The starting design is a 113-residue nanobody, modelled against a possible NADPH carbonyl reductase from Bacilli (perhaps just one domain of it). It sits across a partly helical surface, using all three CDRs and some framework. Structures and binding outcomes alike are a computer model's predictions, not measurements.

Target sequence: MGIFKPMNYFDIDEATWQKFIDVNVYSGNALAKFYLSKMLDKDFGRIIFIASEEAIMPSGEMPQYSLTKTMNLSIAKSLSKLTAGTHVTVNTIMPGSTLTEGVEAMINNMYKDFDLPKKEWESDFMKNHRPLSQIQRLIRPEEIGRFVTFVASPYASSFSGEALRLDGGLVPTIF

Starting nanobody: EVQLVESGGGVVQPGGSLRLSCVASRIDVSTSIMAWYRQTPGNQRDWLATITSSGSLYYADSVKGRFTVSRDNAKNTVYLQMNSLRPEDTALYYCRDGLYDYWGQGTLVTVSS

In silico complex, binder last:
Amino acid sequence: MGIFKPMNYFDIDEATWQKFIDVNVYSGNALAKFYLSKMLDKDFGRIIFIASEEAIMPSGEMPQYSLTKTMNLSIAKSLSKLTAGTHVTVNTIMPGSTLTEGVEAMINNMYKDFDLPKKEWESDFMKNHRPLSQIQRLIRPEEIGRFVTFVASPYASSFSGEALRLDGGLVPTIF
Amino acid sequence: EVQLVESGGGVVQPGGSLRLSCVASRIDVSTSIMAWYRQTPGNQRDWLATITSSGSLYYADSVKGRFTVSRDNAKNTVYLQMNSLRPEDTALYYCRDGLYDYWGQGTLVTVSS
Repeated sequence: MGIFKPMNYFDIDEATWQKFIDVNVYSGNALAKFYLSKMLDKDFGRIIFIASEEAIMPSGEMPQYSLTKTMNLSIAKSLSKLTAGTHVTVNTIMPGSTLTEGVEAMINNMYKDFDLPKKEWESDFMKNHRPLSQIQRLIRPEEIGRFVTFVASPYASSFSGEALRLDGGLVPTIF
Repeated sequence: EVQLVESGGGVVQPGGSLRLSCVASRIDVSTSIMAWYRQTPGNQRDWLATITSSGSLYYADSVKGRFTVSRDNAKNTVYLQMNSLRPEDTALYYCRDGLYDYWGQGTLVTVSS
């Protein structure tokens, strides 16, 4: 969740940096602070931050966005330390390129004018602009949602302080 | 400053050739999707050719076989080689970065006897 936009580093003004931090970082942290205390009192809870593979492998296309997603990893790790010895966990999920409105807008802007059928835009984008992806397609939001549901469940009790990669093999390193 | 600067336009006879250049500043042409367009007075810009970050090439039917897009990553420059020029090719030619949606100022090509 949050805001997403490709932006050239030299065109990112201070207000834009602040807006991305406010929306992508401070809003989630405020909610986490409110609920973490209640979860600790009950000795059960799941806090899940949605980051991005951009958090650990910035493409350079969106440095303001990538920064905020790395900040989410950092906050989540810090909060996980506060849950030590409890049944509360705090994790981050790092999706790869996902078919969202923001990603659709980016691809549309890249492809809208030239003579390539729209049904081929996704595969062409993955081949040319995300070549390290092993699945060579955009992840669908329901694929993220299914994993979030598992991580939120009581059955995900051994994950805490983790940055959980769900990127279709896009990041080429093991760790 | 972020900019695209086209050059190489001019007056040429039918059947002639020109090579247009688009020099990018603070845009990395090797990681973007770069394209050439042209515009005649009173009309929308027409797409001509695209080069992707991986080097895939796409052309409009109207220029296929006559125009070639290429780039030189070391010079951060995209080229449009135009051969077998026709009077219908007379237009203002623009370079575009499709990732960030930047446009150059254009370079004029006139094809006439």

Numbering is sequential along each chain, with no antibody scheme. In the middle of the site, binder I33 rests on target M110 and F114, and binder W47, T50 and Y58 also gather around F114. On one side, the binder's CDR2 hydrogen bonds to target D124, N128 and H129. On the other, CDR3 residues L99, Y100 and Y102 cover target P6, M7, N8, D11 and E61 between them. Binder Y37 and R96 engage target D113, while R96 and the G98 backbone bond to target N109. This is the working design that the first mutant is built on.

Y58W appears to compromise predicted binding. The CDR2 tyrosine lies against target F114 and hydrogen bonds to D124. Tryptophan keeps F114 and reaches D115 and L116, but drops the D124 bond. Binder T52 also loses target N128, and Y100 loses its bond to the target E61 backbone. The extra ring surface probably doesn't repay those polar contacts.

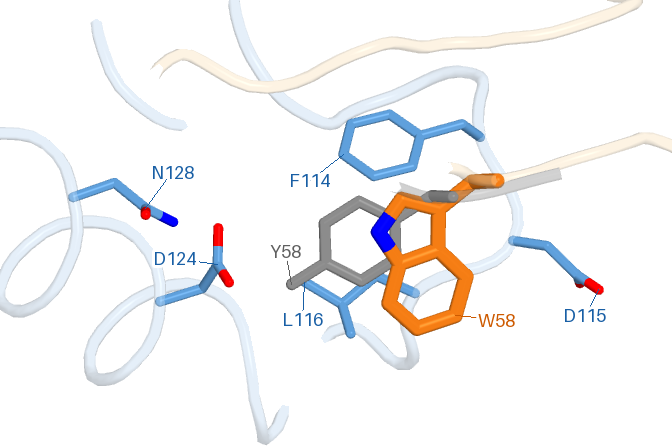
Y58W near target F114, D124 and N128, with the old side chain gray, the new one orange and target residues blue. In every panel, a dashed line is a polar contact in that particular model; the text follows the consensus of the predictions, so the two can differ.

Carrying Y58R/G98I/Y102P, the binder is greatly impaired in predicted binding. The model can't place it reliably, so there are no new contacts to read. The changes remove tyrosines that bond to target D124 and D11, and put a branched side chain where glycine's backbone meets target N109. Any of them could be responsible.

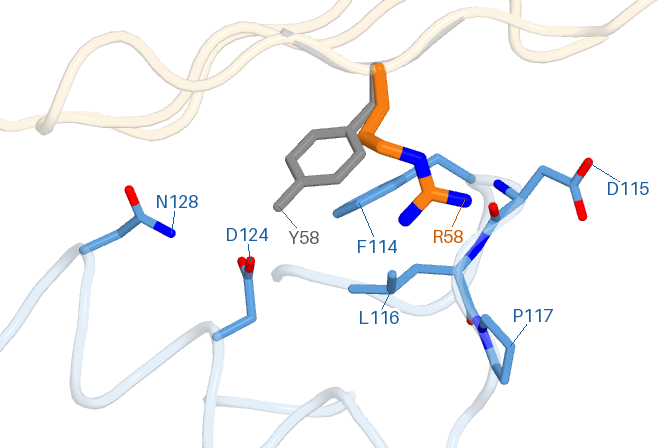
Y58R, with the mutant laid onto the earlier design's pose, near target F114, D124 and N128.

S54R is predicted to stabilize the complex. The CDR2 serine hydrogen bonds to target N128, whereas arginine lies along N128 and extends to P131. Next door, binder S53 trades its bonds to target N128 and H129 for simple contact with H129. No salt bridge appears, so the gain may come from the long side chain covering more surface. S54R joins the working design.

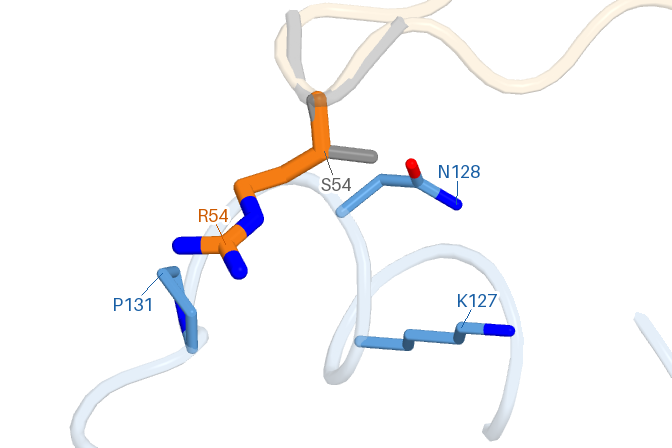
S54R beside target K127, N128 and P131.

Relative to the working design, I33P/R54S/L99M makes a poorer predicted binder. Proline at CDR1 position 33 keeps target M110 but swaps F114 for H129. Methionine at 99 keeps target P6 and E61, shifting from M106 to M110. Serine at 54 restores the original CDR2 hydrogen bonds and gives up target P131. That reversion undoes the previous gain, so it's hard to say what the other changes contribute.

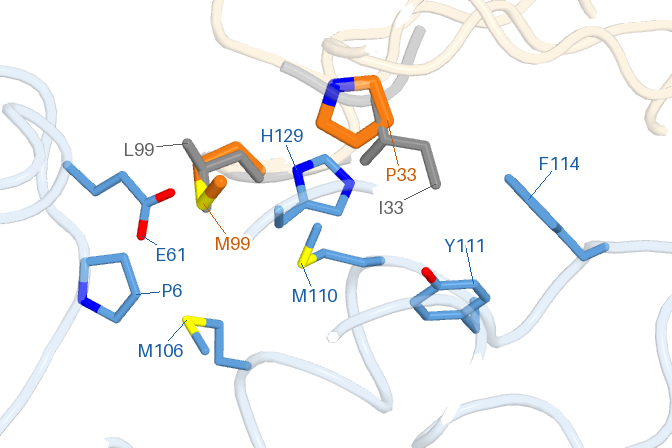
I33P and L99M among target P6, E61, M106, M110, F114 and H129.

G98K appears to compromise predicted binding badly. The contacts alone look attractive: lysine keeps glycine's backbone bond to target N109, leans on M110, bonds to the K112 backbone and forms a salt bridge with D113. However, binder R96 loses both its bonds to N109. Crowding a second positive side chain into this spot may carry a cost, though the contacts don't explain a drop this large.

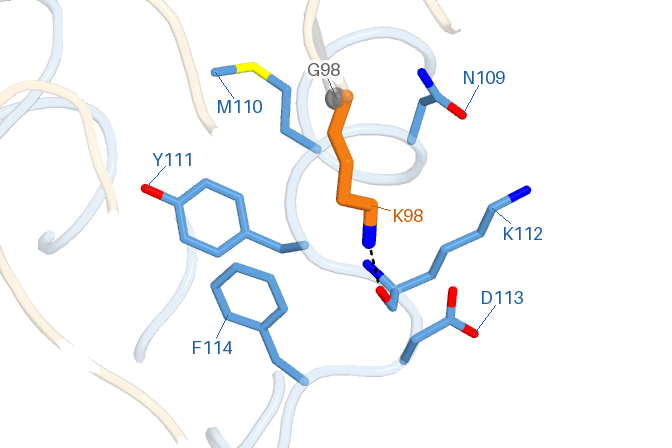
G98K alongside target N109, M110, K112 and D113.

With T50I, the binder is heavily impaired in modelled binding. Threonine and isoleucine both touch target F114, so the greasier residue finds no new partner. Binder S53 returns to hydrogen bonding, and Y100 loses contact with target E61. There may be little spare room beside F114, but these small shifts don't really account for the result.

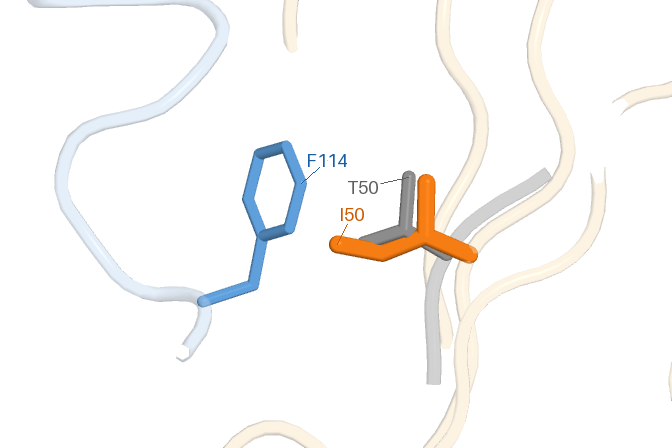
T50I next to target F114.

I33Y/R54G/G98K stabilizes the predicted complex. Where isoleucine reaches only target M110 and F114, tyrosine also contacts Y111, N128 and H129 and hydrogen bonds to Y111. A ring with a polar tip suits this mixed patch. Glycine at 54 gives up target P131 but makes a backbone-to-backbone bond with N128, and binder S53 regains its bonds to N128 and H129. K98 again meets target M110 and D113, now bonding to the backbones of N109 and M110.

The same lysine hurts when added alone, so either its partners outweigh it or they let it settle differently. This mutant can't tell us which. All three changes go into the working design.

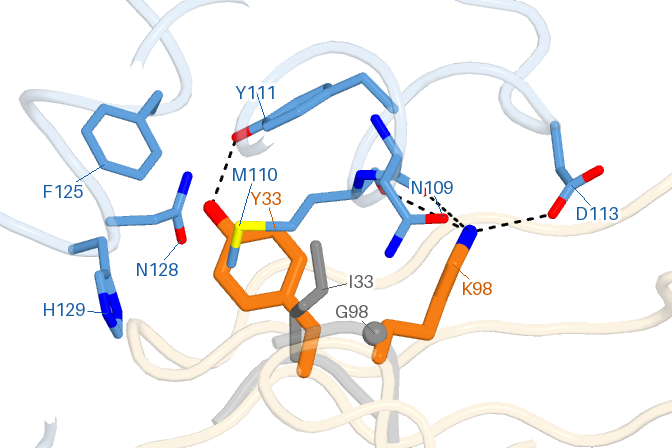
I33Y and G98K with target N109, M110, Y111, D113, N128 and H129.

Y33F/G54F/Y102F makes a much poorer predicted binder than this new working design. F33 can't hydrogen bond to target Y111, and also loses F114 and N128. F102 still touches target D11, but without the hydrogen bond or the N8 contact. F54 keeps the backbone bond to target N128 and adds contact with N128 and P131. The two missing hydroxyls are plausible culprits, although neither is tested alone.

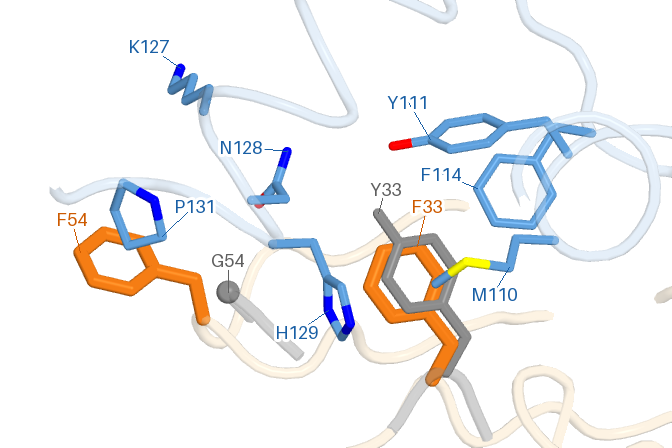
Y33F and G54F near target M110, Y111, F114, N128, H129 and P131.

G54S appears to weaken predicted binding. Serine touches target N128 and hydrogen bonds to it, but glycine's backbone-to-backbone bond disappears, as does a contact between binder Y58 and target L116. Glycine's flexibility may let the loop approach more closely. Since arginine also beats serine in the earlier background, smaller isn't simply better here.

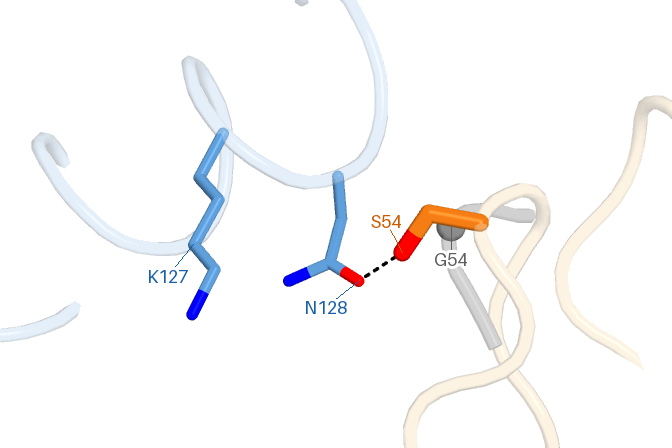
G54S beside target K127 and N128.

Carrying S53A, the binder is impaired in predicted binding. The serine bonds to the target N128 backbone and to H129, while alanine only grazes them. This is a fairly clean sign that the hydroxyl helps in the present loop. S54R improves the prediction despite losing the same bonds, so other contacts can apparently compensate.

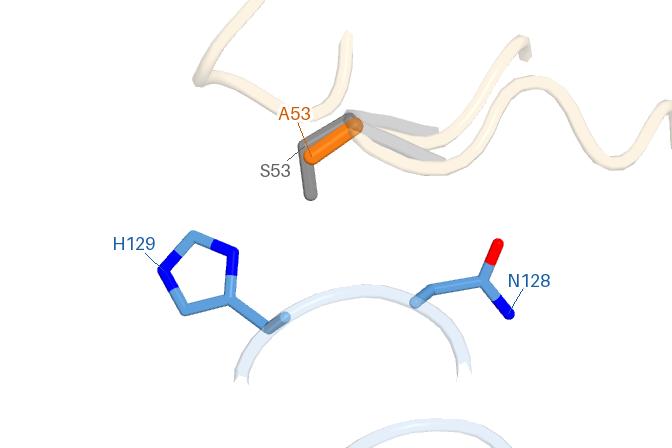
S53A facing target N128 and H129.

R26Y leaves the predicted stability of the complex about the same. Both residues at this CDR1 position rest against target F10 and bond to N8 through their backbone, which probably explains the tolerance. Binder L99 loses target E61, and R96 gains a salt bridge with D113. That bridge also turns up in G54S and S53A, so it's a poor guide to the outcome. The working design keeps R26.

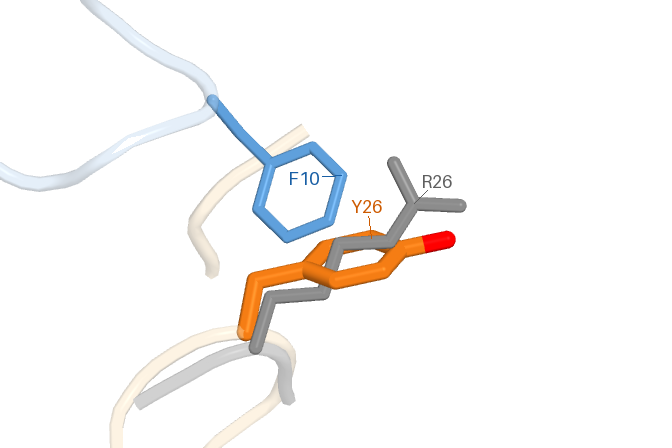
R26Y against target F10.

Against the working design, T31E/T52F/K98Q gives a far poorer predicted binder. T31 only brushes target H129, and glutamate finds no lasting partner. F52 gives up threonine's bond to target N128 and moves against Y111 and F114. Binder Y33 loses Y111 and N128, bonding to H129 instead, which suggests the two rings compete for space. Q98 loses lysine's bonds and its salt bridge with target D113. Either disruption could matter, so this doesn't establish that lysine is required.

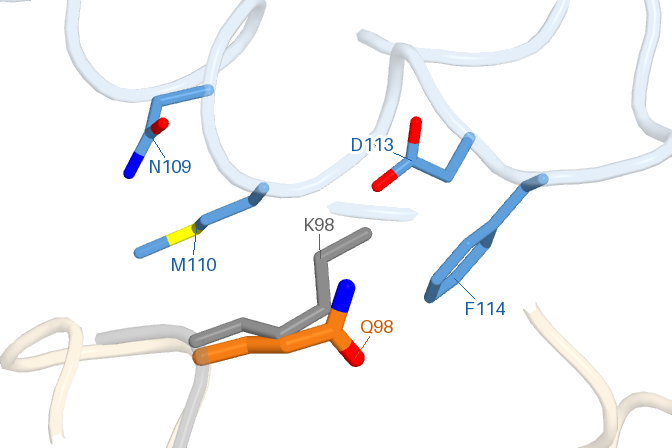
K98Q near target N109, M110, D113 and F114.

D28T/T31R/Y33M appears to reduce predicted binding. Position 28 has no persistent contact either way, and R31 finds a new bond to the target S59 backbone. M33 covers target M110, Y111 and F114, but lacks tyrosine's bond to Y111 and its reach to N128 and H129. Binder S53 loses its hydrogen bonds too. The thinner contact around N128 and H129 is a likely cause, though the changes aren't separated.

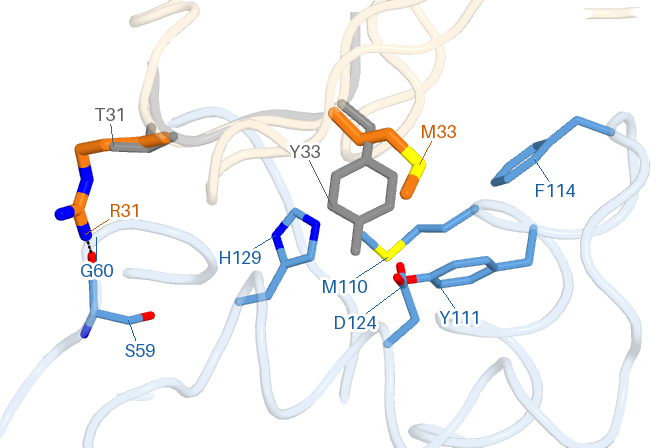
Y33M and T31R with target S59, M110, Y111, F114 and H129.

With Y33R/Y58L/Y102D, the binder is severely impaired in predicted binding, and the model settles on no trustworthy placement. Three interface tyrosines go at once. In the working arrangement, arginine would face the largely nonpolar target M110 and F114, leucine couldn't bond to D124, and aspartate would sit near the like-charged D11. Those are chemical guesses only.

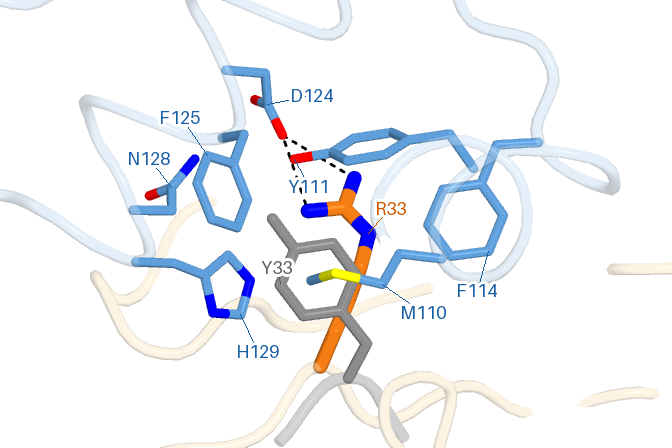
Y33R with target M110, Y111, F114, N128 and H129.

Y33V is predicted to destabilize the complex sharply. Valine touches only target M110, abandoning Y111, F114, N128 and H129. Further away, binder Y100 loses target E61 and Y102 loses contact with N8. As a single change, this is the best evidence that position 33 matters, probably because tyrosine spans target residues that a short side chain can't reach.

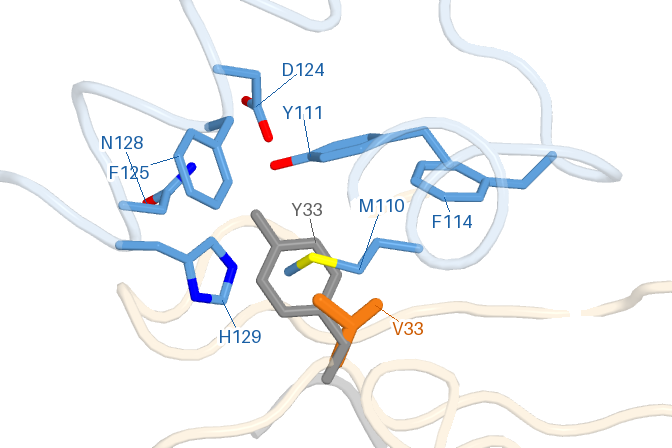
Y33V among target M110, Y111, F114, N128 and H129.

T50K/S56Q/L99Y makes the working design a much poorer predicted binder. K50 still touches target F114, bringing a charge with no evident partner. Q56 loses serine's bond to target N128. Y99 keeps leucine's contacts with target P6 and E61, adds M110 and H129, and bonds to E61. Meanwhile, binder G54 loses its backbone bond to N128, and K98 loses bonds to N109 and M110. The larger side chains may be pushing the loops out of position, but no single one can be blamed.

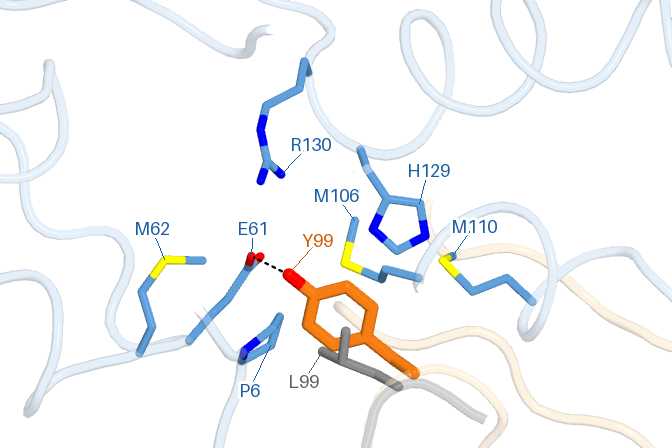
L99Y near target P6, E61, M110 and H129.

The best design overall is I33Y/S54G/G98K relative to the start. It is predicted to bind far better than the original, with a confidently modelled interface.

Final nanobody: EVQLVESGGGVVQPGGSLRLSCVASRIDVSTSYMAWYRQTPGNQRDWLATITSGGSLYYADSVKGRFTVSRDNAKNTVYLQMNSLRPEDTALYYCRDKLYDYWGQGTLVTVSS

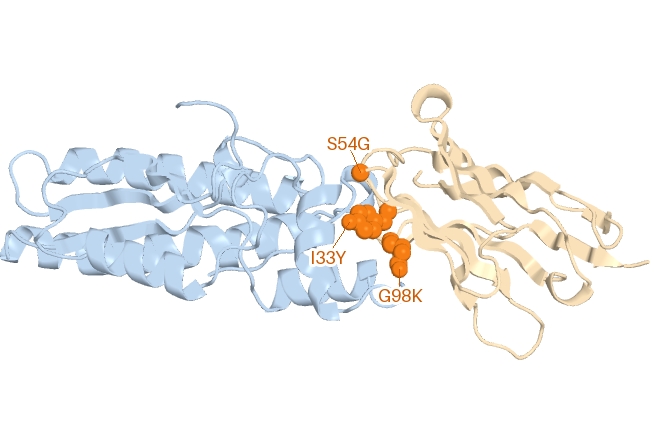
The whole final complex, with the target pale blue, the binder pale orange and side chains that differ from the start as orange spheres.

For this target, the predictions favor a tyrosine at binder position 33, spanning target M110, Y111, F114, N128 and H129 and hydrogen bonding to Y111. Around target F114, they favor threonine at 50 and a tyrosine at 58 that can also bond to D124, alongside the untested framework residues W47 and Y37, which meet D113. Facing target N128 and H129, the preferred CDR2 is compact and able to hydrogen bond, with serine at 53 and glycine at 54. T52 and S56 fit that pattern, though neither is changed alone.

In the binder's CDR3, K98 pairs with target D113 and the N109 and M110 backbones, but is favored only in the company of Y33 and G54. L99, Y100 and Y102 cover the target's N-terminal stretch and E61, with the Y102 hydroxyl bonding to D11. Binder position 26 accepts arginine or tyrosine. The predictions argue against shrinking position 33, enlarging 50 or 58, removing the hydroxyl at 53, and assuming that a new salt bridge or more contact will help whatever its surroundings.